The target was a peptidylprolyl isomerase from Pseudomonadota, possibly a single domain of the protein. Enzymes of this kind speed the cis–trans interconversion of peptide bonds preceding proline.

Target sequence: MEEYFSMNSPKFDAIEVSHILLDDEGKAKEMISYLRDDPDAFAEMAREHSIADTKDSGGVIGKVLRGSLKPDIEAKIFNAAVGDLLGPFASLDRSCFEIFAVTAKYPAQLDEDVASEIKRLLREQWLMTRAQEHIIEAL

The binder was a 117-residue nanobody, numbered sequentially along its chain.

Starting sequence: QVQLVESGGGLVQSGDSLRLSCTASGRSFSRSEMGWYRQAPGKRRELVADISSSGITNYADSVKGRFTISRDNTKDTVYLQMNSLKPEDTAVYYCNAATASDSLTYWGKGTQVTVSS

Modelled complex:
Amino acid sequence: MEEYFSMNSPKFDAIEVSHILLDDEGKAKEMISYLRDDPDAFAEMAREHSIADTKDSGGVIGKVLRGSLKPDIEAKIFNAAVGDLLGPFASLDRSCFEIFAVTAKYPAQLDEDVASEIKRLLREQWLMTRAQEHIIEAL
Amino acid sequence: QVQLVESGGGLVQSGDSLRLSCTASGRSFSRSEMGWYRQAPGKRRELVADISSSGITNYADSVKGRFTISRDNTKDTVYLQMNSLKPEDTAVYYCNAATASDSLTYWGKGTQVTVSS
């Protein structure tokens, strides 16, 4: 358990994020410029303007583990500081534009959630090893 | 509960083809971007191809002209046709789906593709 965590701790980093999703690039650029001047308005702007399902919660996504966001966006978010605004990030077809706010960071710690995930990963490894042993024996 | 299930991986010879499938369940992904990533031993997970809900595609340079991504939104399924496989294509291939509505991504467990020389 502790050895696995020590060798793999960056995989268990967590961060709290909020976001605003817009369908116009100009609106997204104006929004992020506005929020850099008035960061406390983020939740209000999400409620008024966001087209995401998180709109009514003020854009709160909540606590996410590394691996829970689109990889290219995630790298930037996990390297950002608390209080940073990032974006706008365009969707592949440029129909949506997304702004993120980093609201907290939780460097990996061996807590109950991480311990449960490590137990699951180790059990999966054990099951895969047993399956391979049975396949080899059957041949 | 959201699940992505990959299939179609295996052991093949250099020059062979494989077709990977990934089916999403637990919610509709018809408005989501879907894609394929791969991770070879000792390397970082890298994008192979992705496709928007409207069918716009993007490919890694290393697979252009050999791999084709497609999707069937009525089945919430994304496909990767892999032609002219090379030993350097050997990796675990992961399906990914991302929705703008909650910004979370979902990953499959992966399927092993092994290309022998």
């Amino acid at each position: 358990m502790e050895e696995y965590f020590s060798m793999n701790s960056p995989k268990f980093d967590a961060i709290e994020v909020s976001h605003i999703l817009l369908d116009d690039e100009g609106k997204a650029k104006e929004m992020i410029s506005y929020l850099r001047d008035d960061p406390d308005a983020f939740a209000e702007m999400a409620r008024e303007h966001s087209i995401a399902d998180t709109k009514d919660s003020g854009g709160v996504i909540g606590k996410v583990l590394r691996g829970s966001l689109k990889p290219d966006i995630e790298a930037k978010i996990f390297n950002a500081a608390v209080g940073d605004l990032l974006g706008p990030f365009a969707s592949l077809d440029r129909s949506c534009f997304e702004i993120f706010a980093v609201t907290a960071k939780y460097p990996a710690q061996l807590d109950e959630d991480v311990a449960s995930e490590i137990k699951r990963l180790l059990r999966e490894q054990w099951l895969m090893t047993r399956a391979q042993e049975h396949i080899i024996e059957a041949l | 509960q959201v699940q992505l299930v990959e299939s179609g991986g295996g052991l093949v010879q250099s020059g062979d083809s494989l077709r990977l499938s990934c089916t999403a369940s637990g919610r509709s992904f018809s408005r989501s971007e879907m894609g394929w990533y791969r991770q070879a031993p000792g390397k970082r997970r890298e994008l192979v191809a992705d496709i928007s809900s409207s069918g716009i595609t993007n490919y890694a340079d290393s697979v252009k002209g050999r791999f084709t991504i497609s999707r069937d939104n009525t089945k919430d399924t994304v496909y990767l046709q892999m032609n002219s496989l090379k030993p350097e294509d050997t990796a675990v291939y992961y399906c990914n789906a991302a929705t703008a509505s909650d910004s979370l991504t979902y990953w499959g467990k992966g399927t092993q593709v092994t290309v022998s020389s």

The site on the target combined strand residues, including His19, Leu21, Glu98 and Phe100, with loops around Asp53, Gly67 to Lys70, and Leu92 and Asp93. The binder's CDR3 lay against the strands and the first two loops, CDR2 met the third, and CDR1 reached Lys70 and Leu92. All structures and binding effects here were model predictions, and experiments might show something different.

The first step changed binder leucine 104 to valine. This CDR3 leucine only grazed the target's Ile61, Val64, Ser68 and Leu69. The predicted effect was strongly negative, and the variant could not be placed reliably. Light as those contacts were, the leucine's reach and shape may have mattered on this largely nonpolar patch.

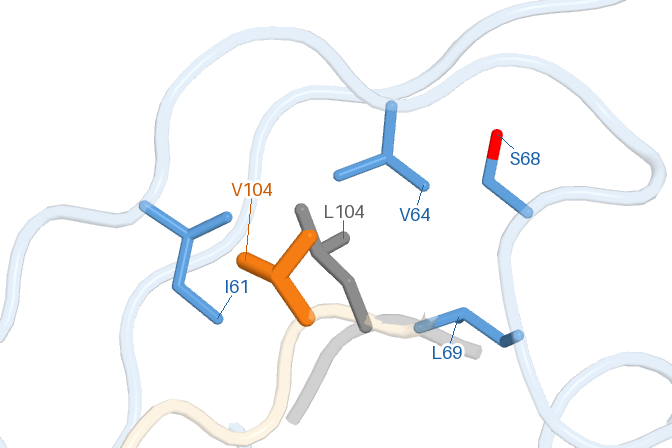
Leucine 104 to valine near Ile61, Val64, Ser68 and Leu69, with the old side chain gray, the new one orange and target residues blue. Only one of the repeated predictions is pictured each time, with dashes for its possible hydrogen bonds; the text counts only contacts that most of the models share.

Next came serine 54 to isoleucine in CDR2, where the serine hydrogen-bonded to the target's Asp93. The variant was a much poorer predicted binder, with no dependable pose. Isoleucine has no hydroxyl, so it probably left the carboxylate facing hydrocarbon in place of a donor.

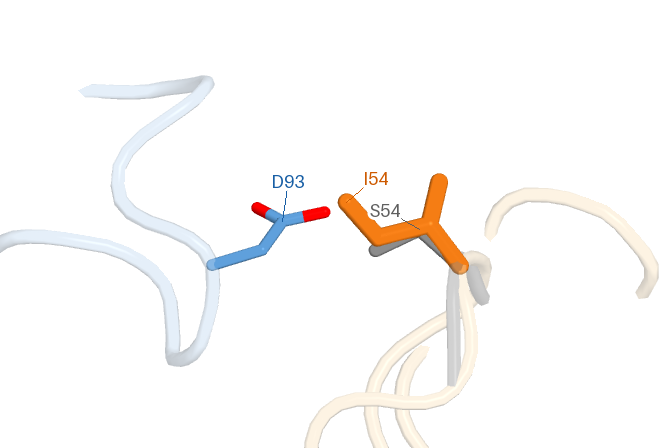
Serine 54 to isoleucine beside target Asp93, with the variant laid onto the earlier pose.

The third step substituted serine 103 to glutamine. This CDR3 serine hydrogen-bonded to the target's His19 and Glu98 and rested against His19 and Phe100. The variant came out far behind in the prediction, its position uncertain. Glutamine can also form hydrogen bonds, but its longer side chain may have overshot partners that a small hydroxyl reached.

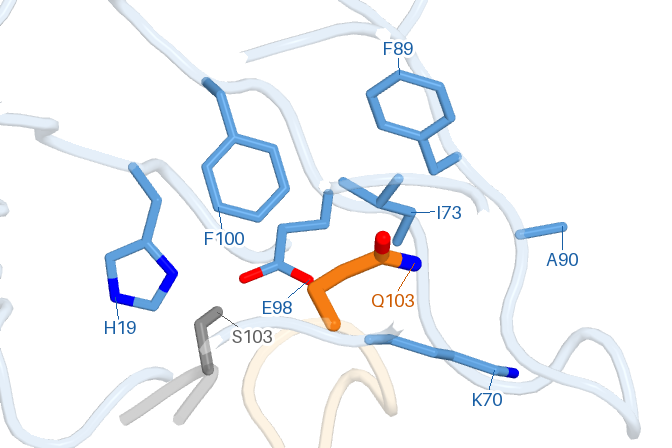
Serine 103 to glutamine, overlaid on the earlier pose near target His19, Glu98 and Phe100.

Glutamate 33 to aspartate was then paired with isoleucine 56 to threonine. In CDR1, Glu33 made a salt bridge with the target's Lys70, touched Leu92 and hydrogen-bonded to its backbone, while Ile56 in CDR2 lay against Leu92 and Asp93. The pair was predicted to be damaging, and no clear arrangement emerged. A shorter acid might have reached Lys70 poorly, and threonine offered less nonpolar surface, but the two effects could not be separated.

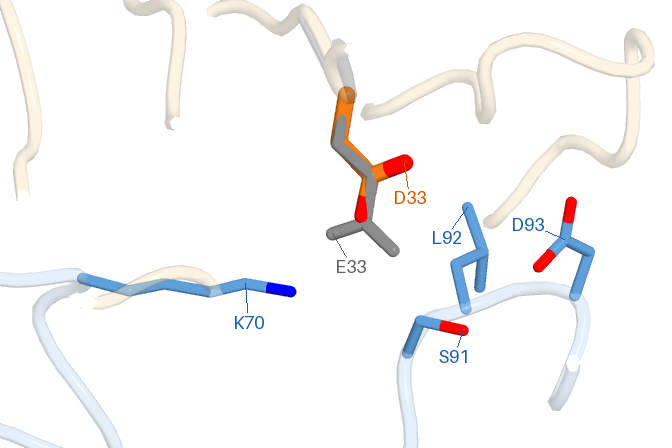
Glutamate 33 to aspartate, superimposed on the earlier pose with target Lys70, Ser91, Leu92 and Asp93.

The fifth step combined serine 54 to threonine with serine 103 to asparagine, altering the hydroxyls that bonded to the target's Asp93 and to His19 and Glu98, respectively. Their joint predicted effect was strongly negative, and the binder found no settled position. Both replacements were polar but larger, so either may have disturbed a closely spaced hydrogen bond.

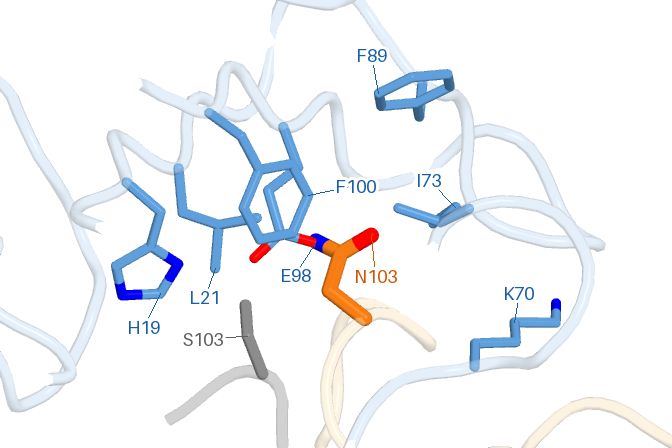
Serine 103 to asparagine, laid onto the earlier pose near target His19, Glu98 and Phe100.

Aspartate 50 to phenylalanine followed, at a CDR2 position that only brushed the target's Lys70 and Leu92. This was predicted to be very damaging, and the complex was left ill defined. The ring may have been too bulky, or a negative charge near Lys70 may have been useful; such faint contacts did not settle the matter.

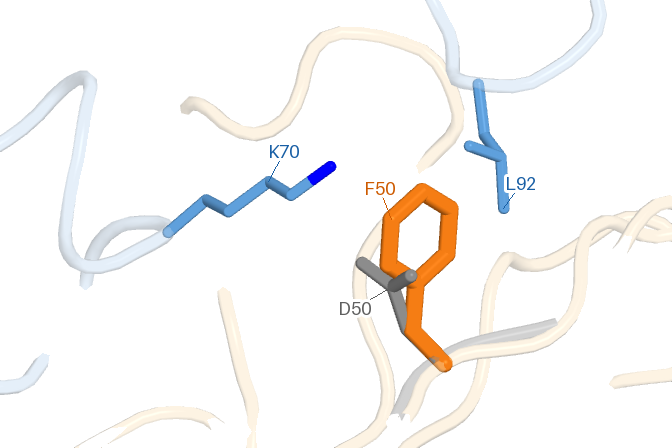
Aspartate 50 to phenylalanine, overlaid on the earlier pose beside target Lys70 and Leu92.

The seventh step made two CDR3 substitutions, alanine 100 to lysine and threonine 105 to isoleucine. Ala100 touched the target's Leu21. Thr105 lay along Ser68, Leu69 and Lys70, hydrogen-bonded to the backbone of Gly67 and Ser68, and also joined Ser68 backbone to backbone. The variant came out behind in the prediction and lacked a trustworthy pose. A long, charged side chain beside Leu21 and extra bulk against the loop were both plausible causes.

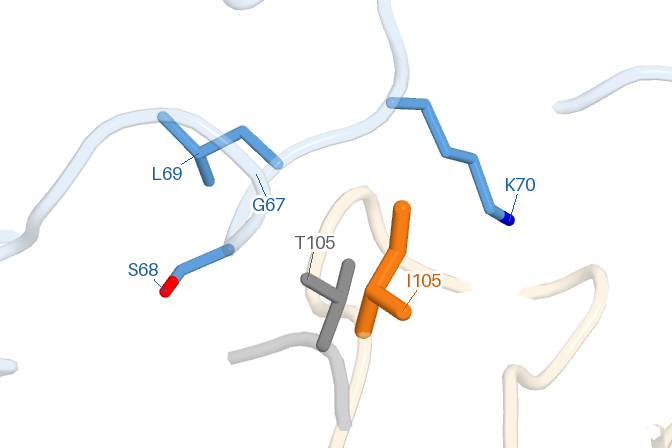
Threonine 105 to isoleucine against the target loop from Gly67 to Lys70.

Isoleucine 56 to arginine was next tried with threonine 105 to asparagine, changing the contact with the target's Leu92 and Asp93 along with that to the Gly67 loop. The result was a far poorer predicted binder whose placement was doubtful. Both substitutions replaced a compact, β-branched side chain with a more polar one, and either might have spoiled the fit.

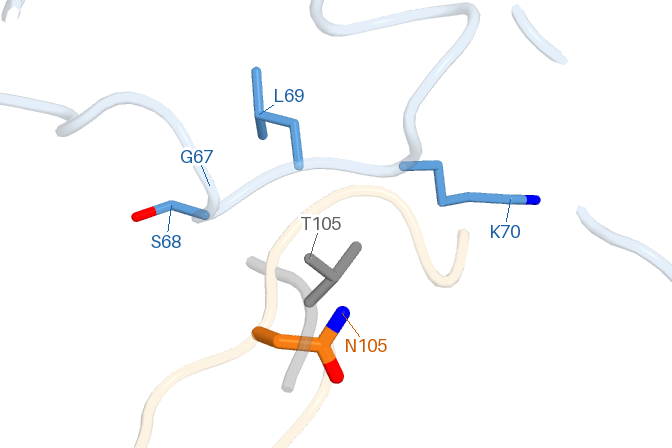
Threonine 105 to asparagine beside target Gly67, Ser68, Leu69 and Lys70.

The ninth step changed threonine 105 to aspartate, again at the residue bonded to the backbone of the target's Gly67 and Ser68. The prediction put it far behind, without a convincing pose. Although Lys70 was close, a carboxylate is costly to strip of water and would probably be repelled by backbone carbonyl oxygens.

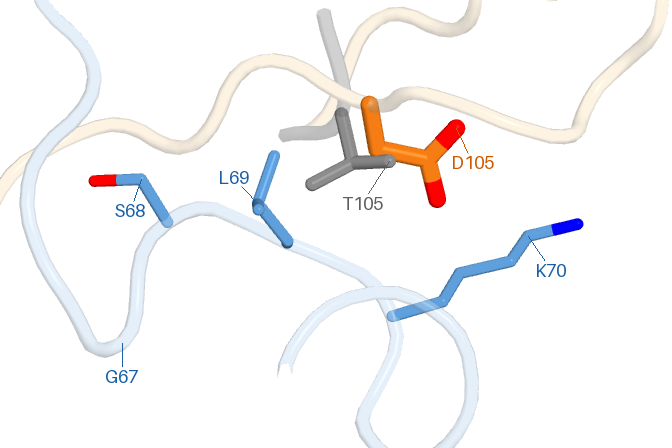
Threonine 105 to aspartate next to target residues Gly67 through Lys70.

Isoleucine 56 to arginine was then made alone, replacing the side chain that leaned on the target's Leu92 and Asp93. Its predicted effect was strongly negative, and no reliable complex was obtained. Any attraction to Asp93 apparently failed to replace the isoleucine's compact fit. Since this substitution did such harm alone, the eighth step said little about asparagine at position 105.

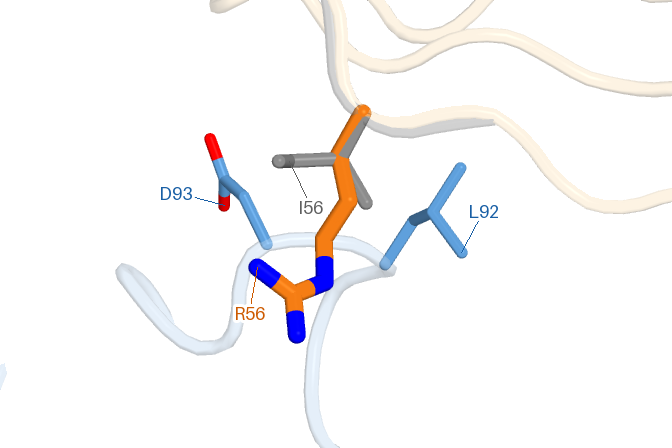
Isoleucine 56 to arginine, placed on the earlier pose with target Leu92 and Asp93.

The eleventh step was threonine 105 to valine, which exchanged the hydroxyl bonded to the target's Gly67 and Ser68 for a methyl group. This was predicted to be advantageous, and the variant became the running best. Val105 kept the backbone bond to Ser68 and the contact with Lys70, while binder Leu104 settled against Ser68. Valine has nearly the shape of threonine, suggesting that shape mattered more here than the hydroxyl's bonds. Modelled contacts elsewhere in CDR3 also shifted.

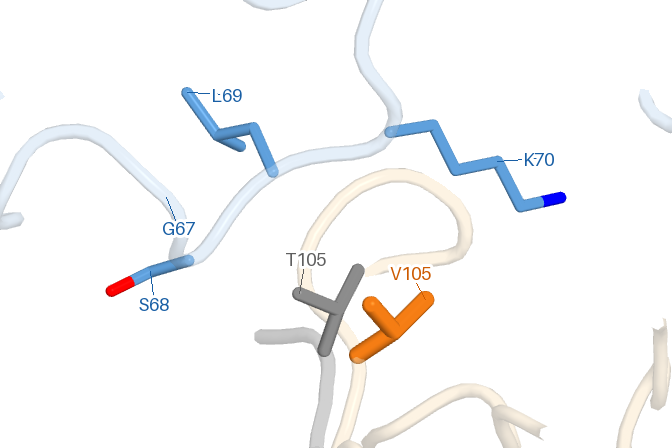
Threonine 105 to valine alongside target Gly67, Ser68, Leu69 and Lys70.

With Val105 carried forward, the next substitution was leucine 104 to isoleucine. The leucine now rested on the target's Val64, Ser68 and Leu69. The variant was a much poorer predicted binder and could not be positioned with confidence. Isoleucine matches leucine in size but, like the valine tried earlier, branches next to the backbone, which may have been unsuitable here.

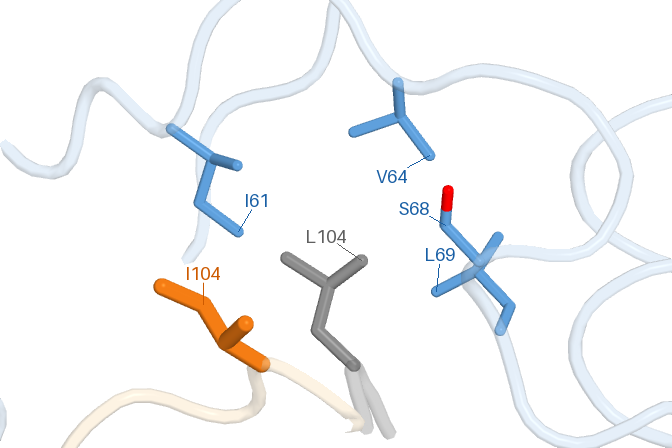
Leucine 104 to isoleucine, laid onto the earlier pose among target Ile61, Val64, Ser68 and Leu69.

The thirteenth step joined serine 101 to arginine with serine 103 to asparagine. In the running best, both serines hydrogen-bonded to the target's Glu98, and Ser103 also touched Ile73 and Phe100 and made a backbone bond with Lys70. The pair was predicted to be severely damaging. Arg101 met Ile51 and bonded to the Asp53 backbone, Asn103 lay against His19, Thr54 and Ile61, and binder Ala100 gained contact with Leu21. However, binder Leu104 lost Ser68, and Val105 lost both Ser68 and Lys70. CDR3 seemed to have pulled away from that loop, though neither substitution could be blamed individually.

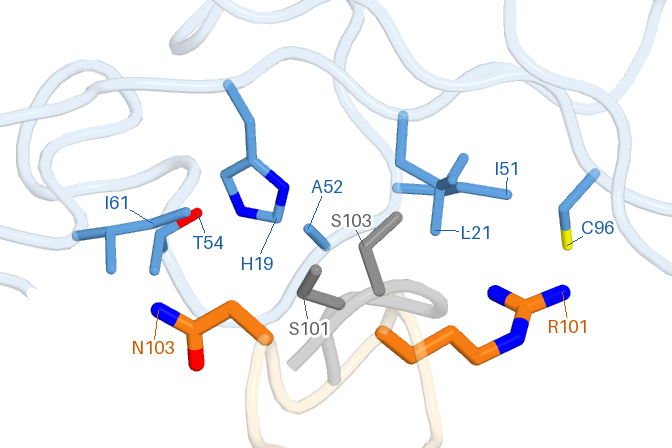
Serine 101 to arginine and serine 103 to asparagine near target His19, Ile51, Thr54 and Ile61, with the old binder laid onto the new pose.

Aspartate 102 to serine was then combined with serine 103 to threonine. Asp102 bonded through its backbone to the target's Glu98, although their like charges lay close, and Ser103 had the contacts just described. The predicted effect was negative. Ser102 made a backbone hydrogen bond to Lys70, while Thr103 kept most of the serine's contacts and added Leu69. Binder Val92 gained contact with the target's Met128, and binder Asp50 lost contact with Leu92. These contacts did not clearly explain the decline, which came despite the removal of a charge repulsion.

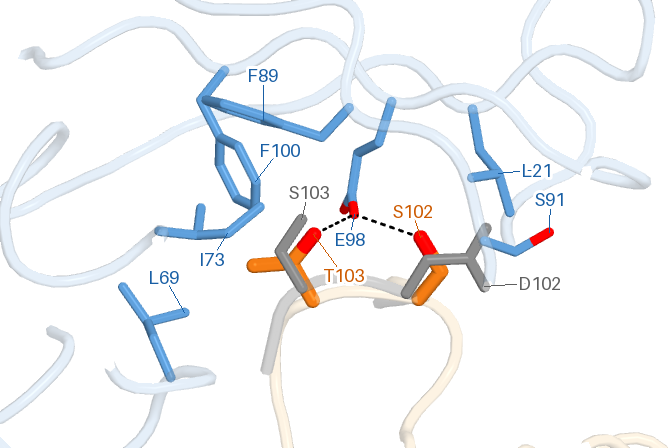
Aspartate 102 to serine and serine 103 to threonine near target Leu69, Ile73, Glu98 and Phe100.

The fifteenth step changed valine 105 to isoleucine, at the residue that touched the target's Lys70 and shared a backbone bond with Ser68. It came out far behind in the prediction, with no secure pose. One extra carbon was apparently too much, suggesting that this position had room only for something the size of valine or threonine.

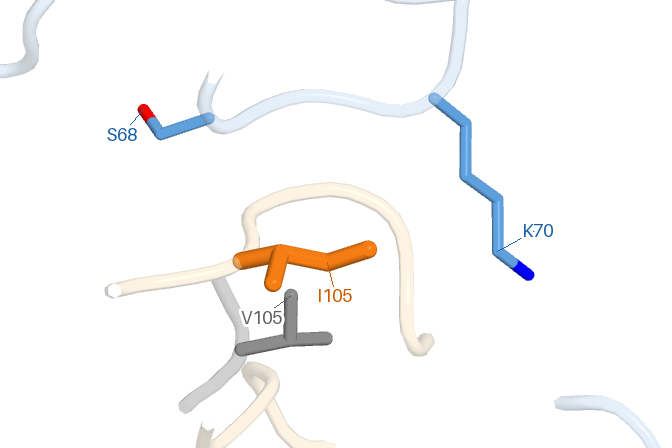
Valine 105 to isoleucine beside target Ser68 and Lys70.

Isoleucine 56 to phenylalanine followed, again at the CDR2 contact with the target's Leu92 and Asp93. The predicted effect was strongly negative. Phe56 touched only Asp93, and binder Asp50 also lost Leu92, although Val105 gained contact with Ser68. The flat ring probably fitted Leu92 less well than the branched chain, so nonpolar character alone seemed insufficient.

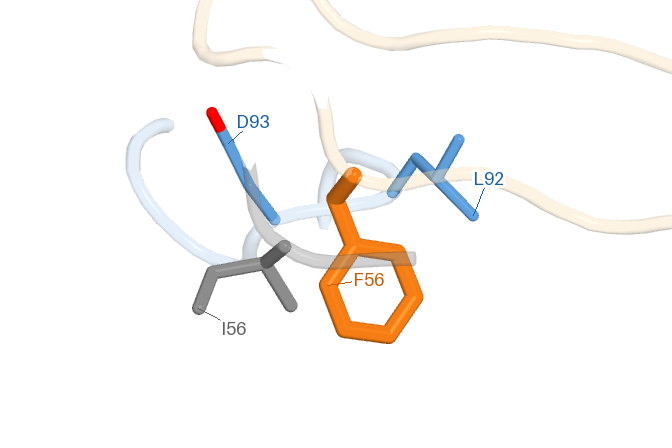
Isoleucine 56 to phenylalanine next to target Leu92 and Asp93.

The seventeenth step paired serine 32 to tyrosine with serine 101 to arginine. Ser32, in CDR1, had no consistent contact with the target, while Ser101 hydrogen-bonded to Glu98. This variant was a better predicted binder and became the running best. Tyr32 likewise made no lasting contact, but Arg101 lay against the target's Asp53, forming both a salt bridge and a backbone hydrogen bond. Binder Ala100 gained contact with Leu21, and Val105 touched Ser68 as Leu104 left it. The charge pair was a plausible source of the gain, though an indirect effect of tyrosine could not be excluded. Arg101 had made no such bridge in the thirteenth step, so its value may have depended on keeping Ser103.

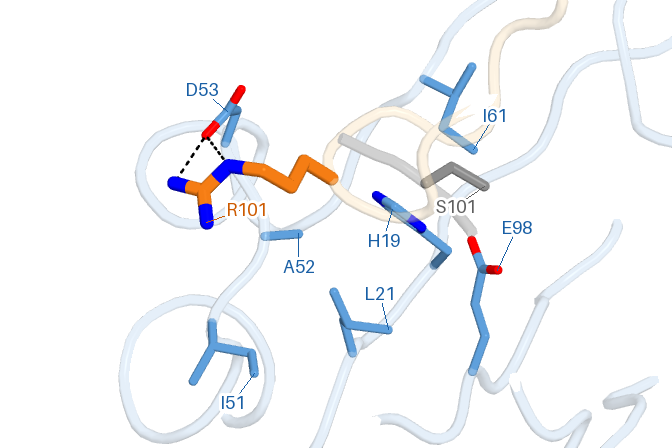
Serine 101 to arginine among target residues including Ile51, Ala52, Asp53 and Glu98.

That design was the best overall. It carried serine 32 to tyrosine, serine 101 to arginine and threonine 105 to valine, and was a far better predicted binder than the start, with a confidently modelled interface.

Final sequence: QVQLVESGGGLVQSGDSLRLSCTASGRSFSRYEMGWYRQAPGKRRELVADISSSGITNYADSVKGRFTISRDNTKDTVYLQMNSLKPEDTAVYYCNAATARDSLVYWGKGTQVTVSS

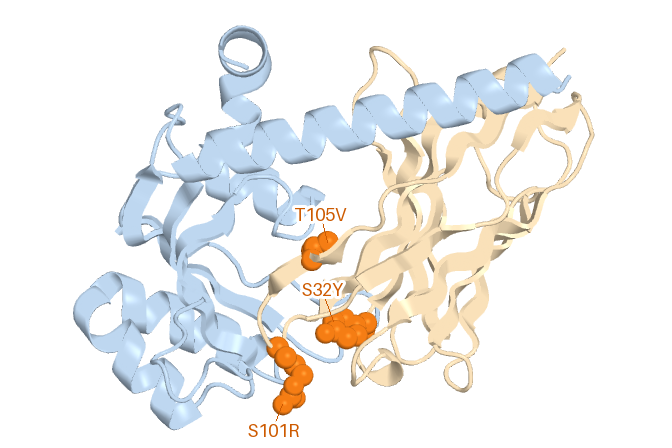
The final complex, with the target pale blue, the binder pale orange and side chains that differ from the start shown as orange spheres.

Taken together, the predictions favored a closely fitted CDR3: a small serine at 103 for the target's His19 and Glu98, leucine at 104, and a compact, nonpolar valine at 105 against the loop from Ser68 to Lys70. The target's Asp53 was met by positive charge from binder Arg31 and Arg101, the latter favored in company with Tyr32 and Ser103. Around the target's Lys70, Leu92 and Asp93, the preferred design retained the acids Glu33 and Asp50, the hydroxyl of Ser54 and the branched chain of Ile56. Its framework residues Tyr37 and Trp107, never varied, rested on the target's Pro71.

The predictions argued against larger side chains at binder positions 54 and 103, a ring at 50, a ring or long cation at 56, β-branching at 104, and negative charge or added bulk at 105. At this site, even substitutions usually considered conservative could carry a large predicted cost.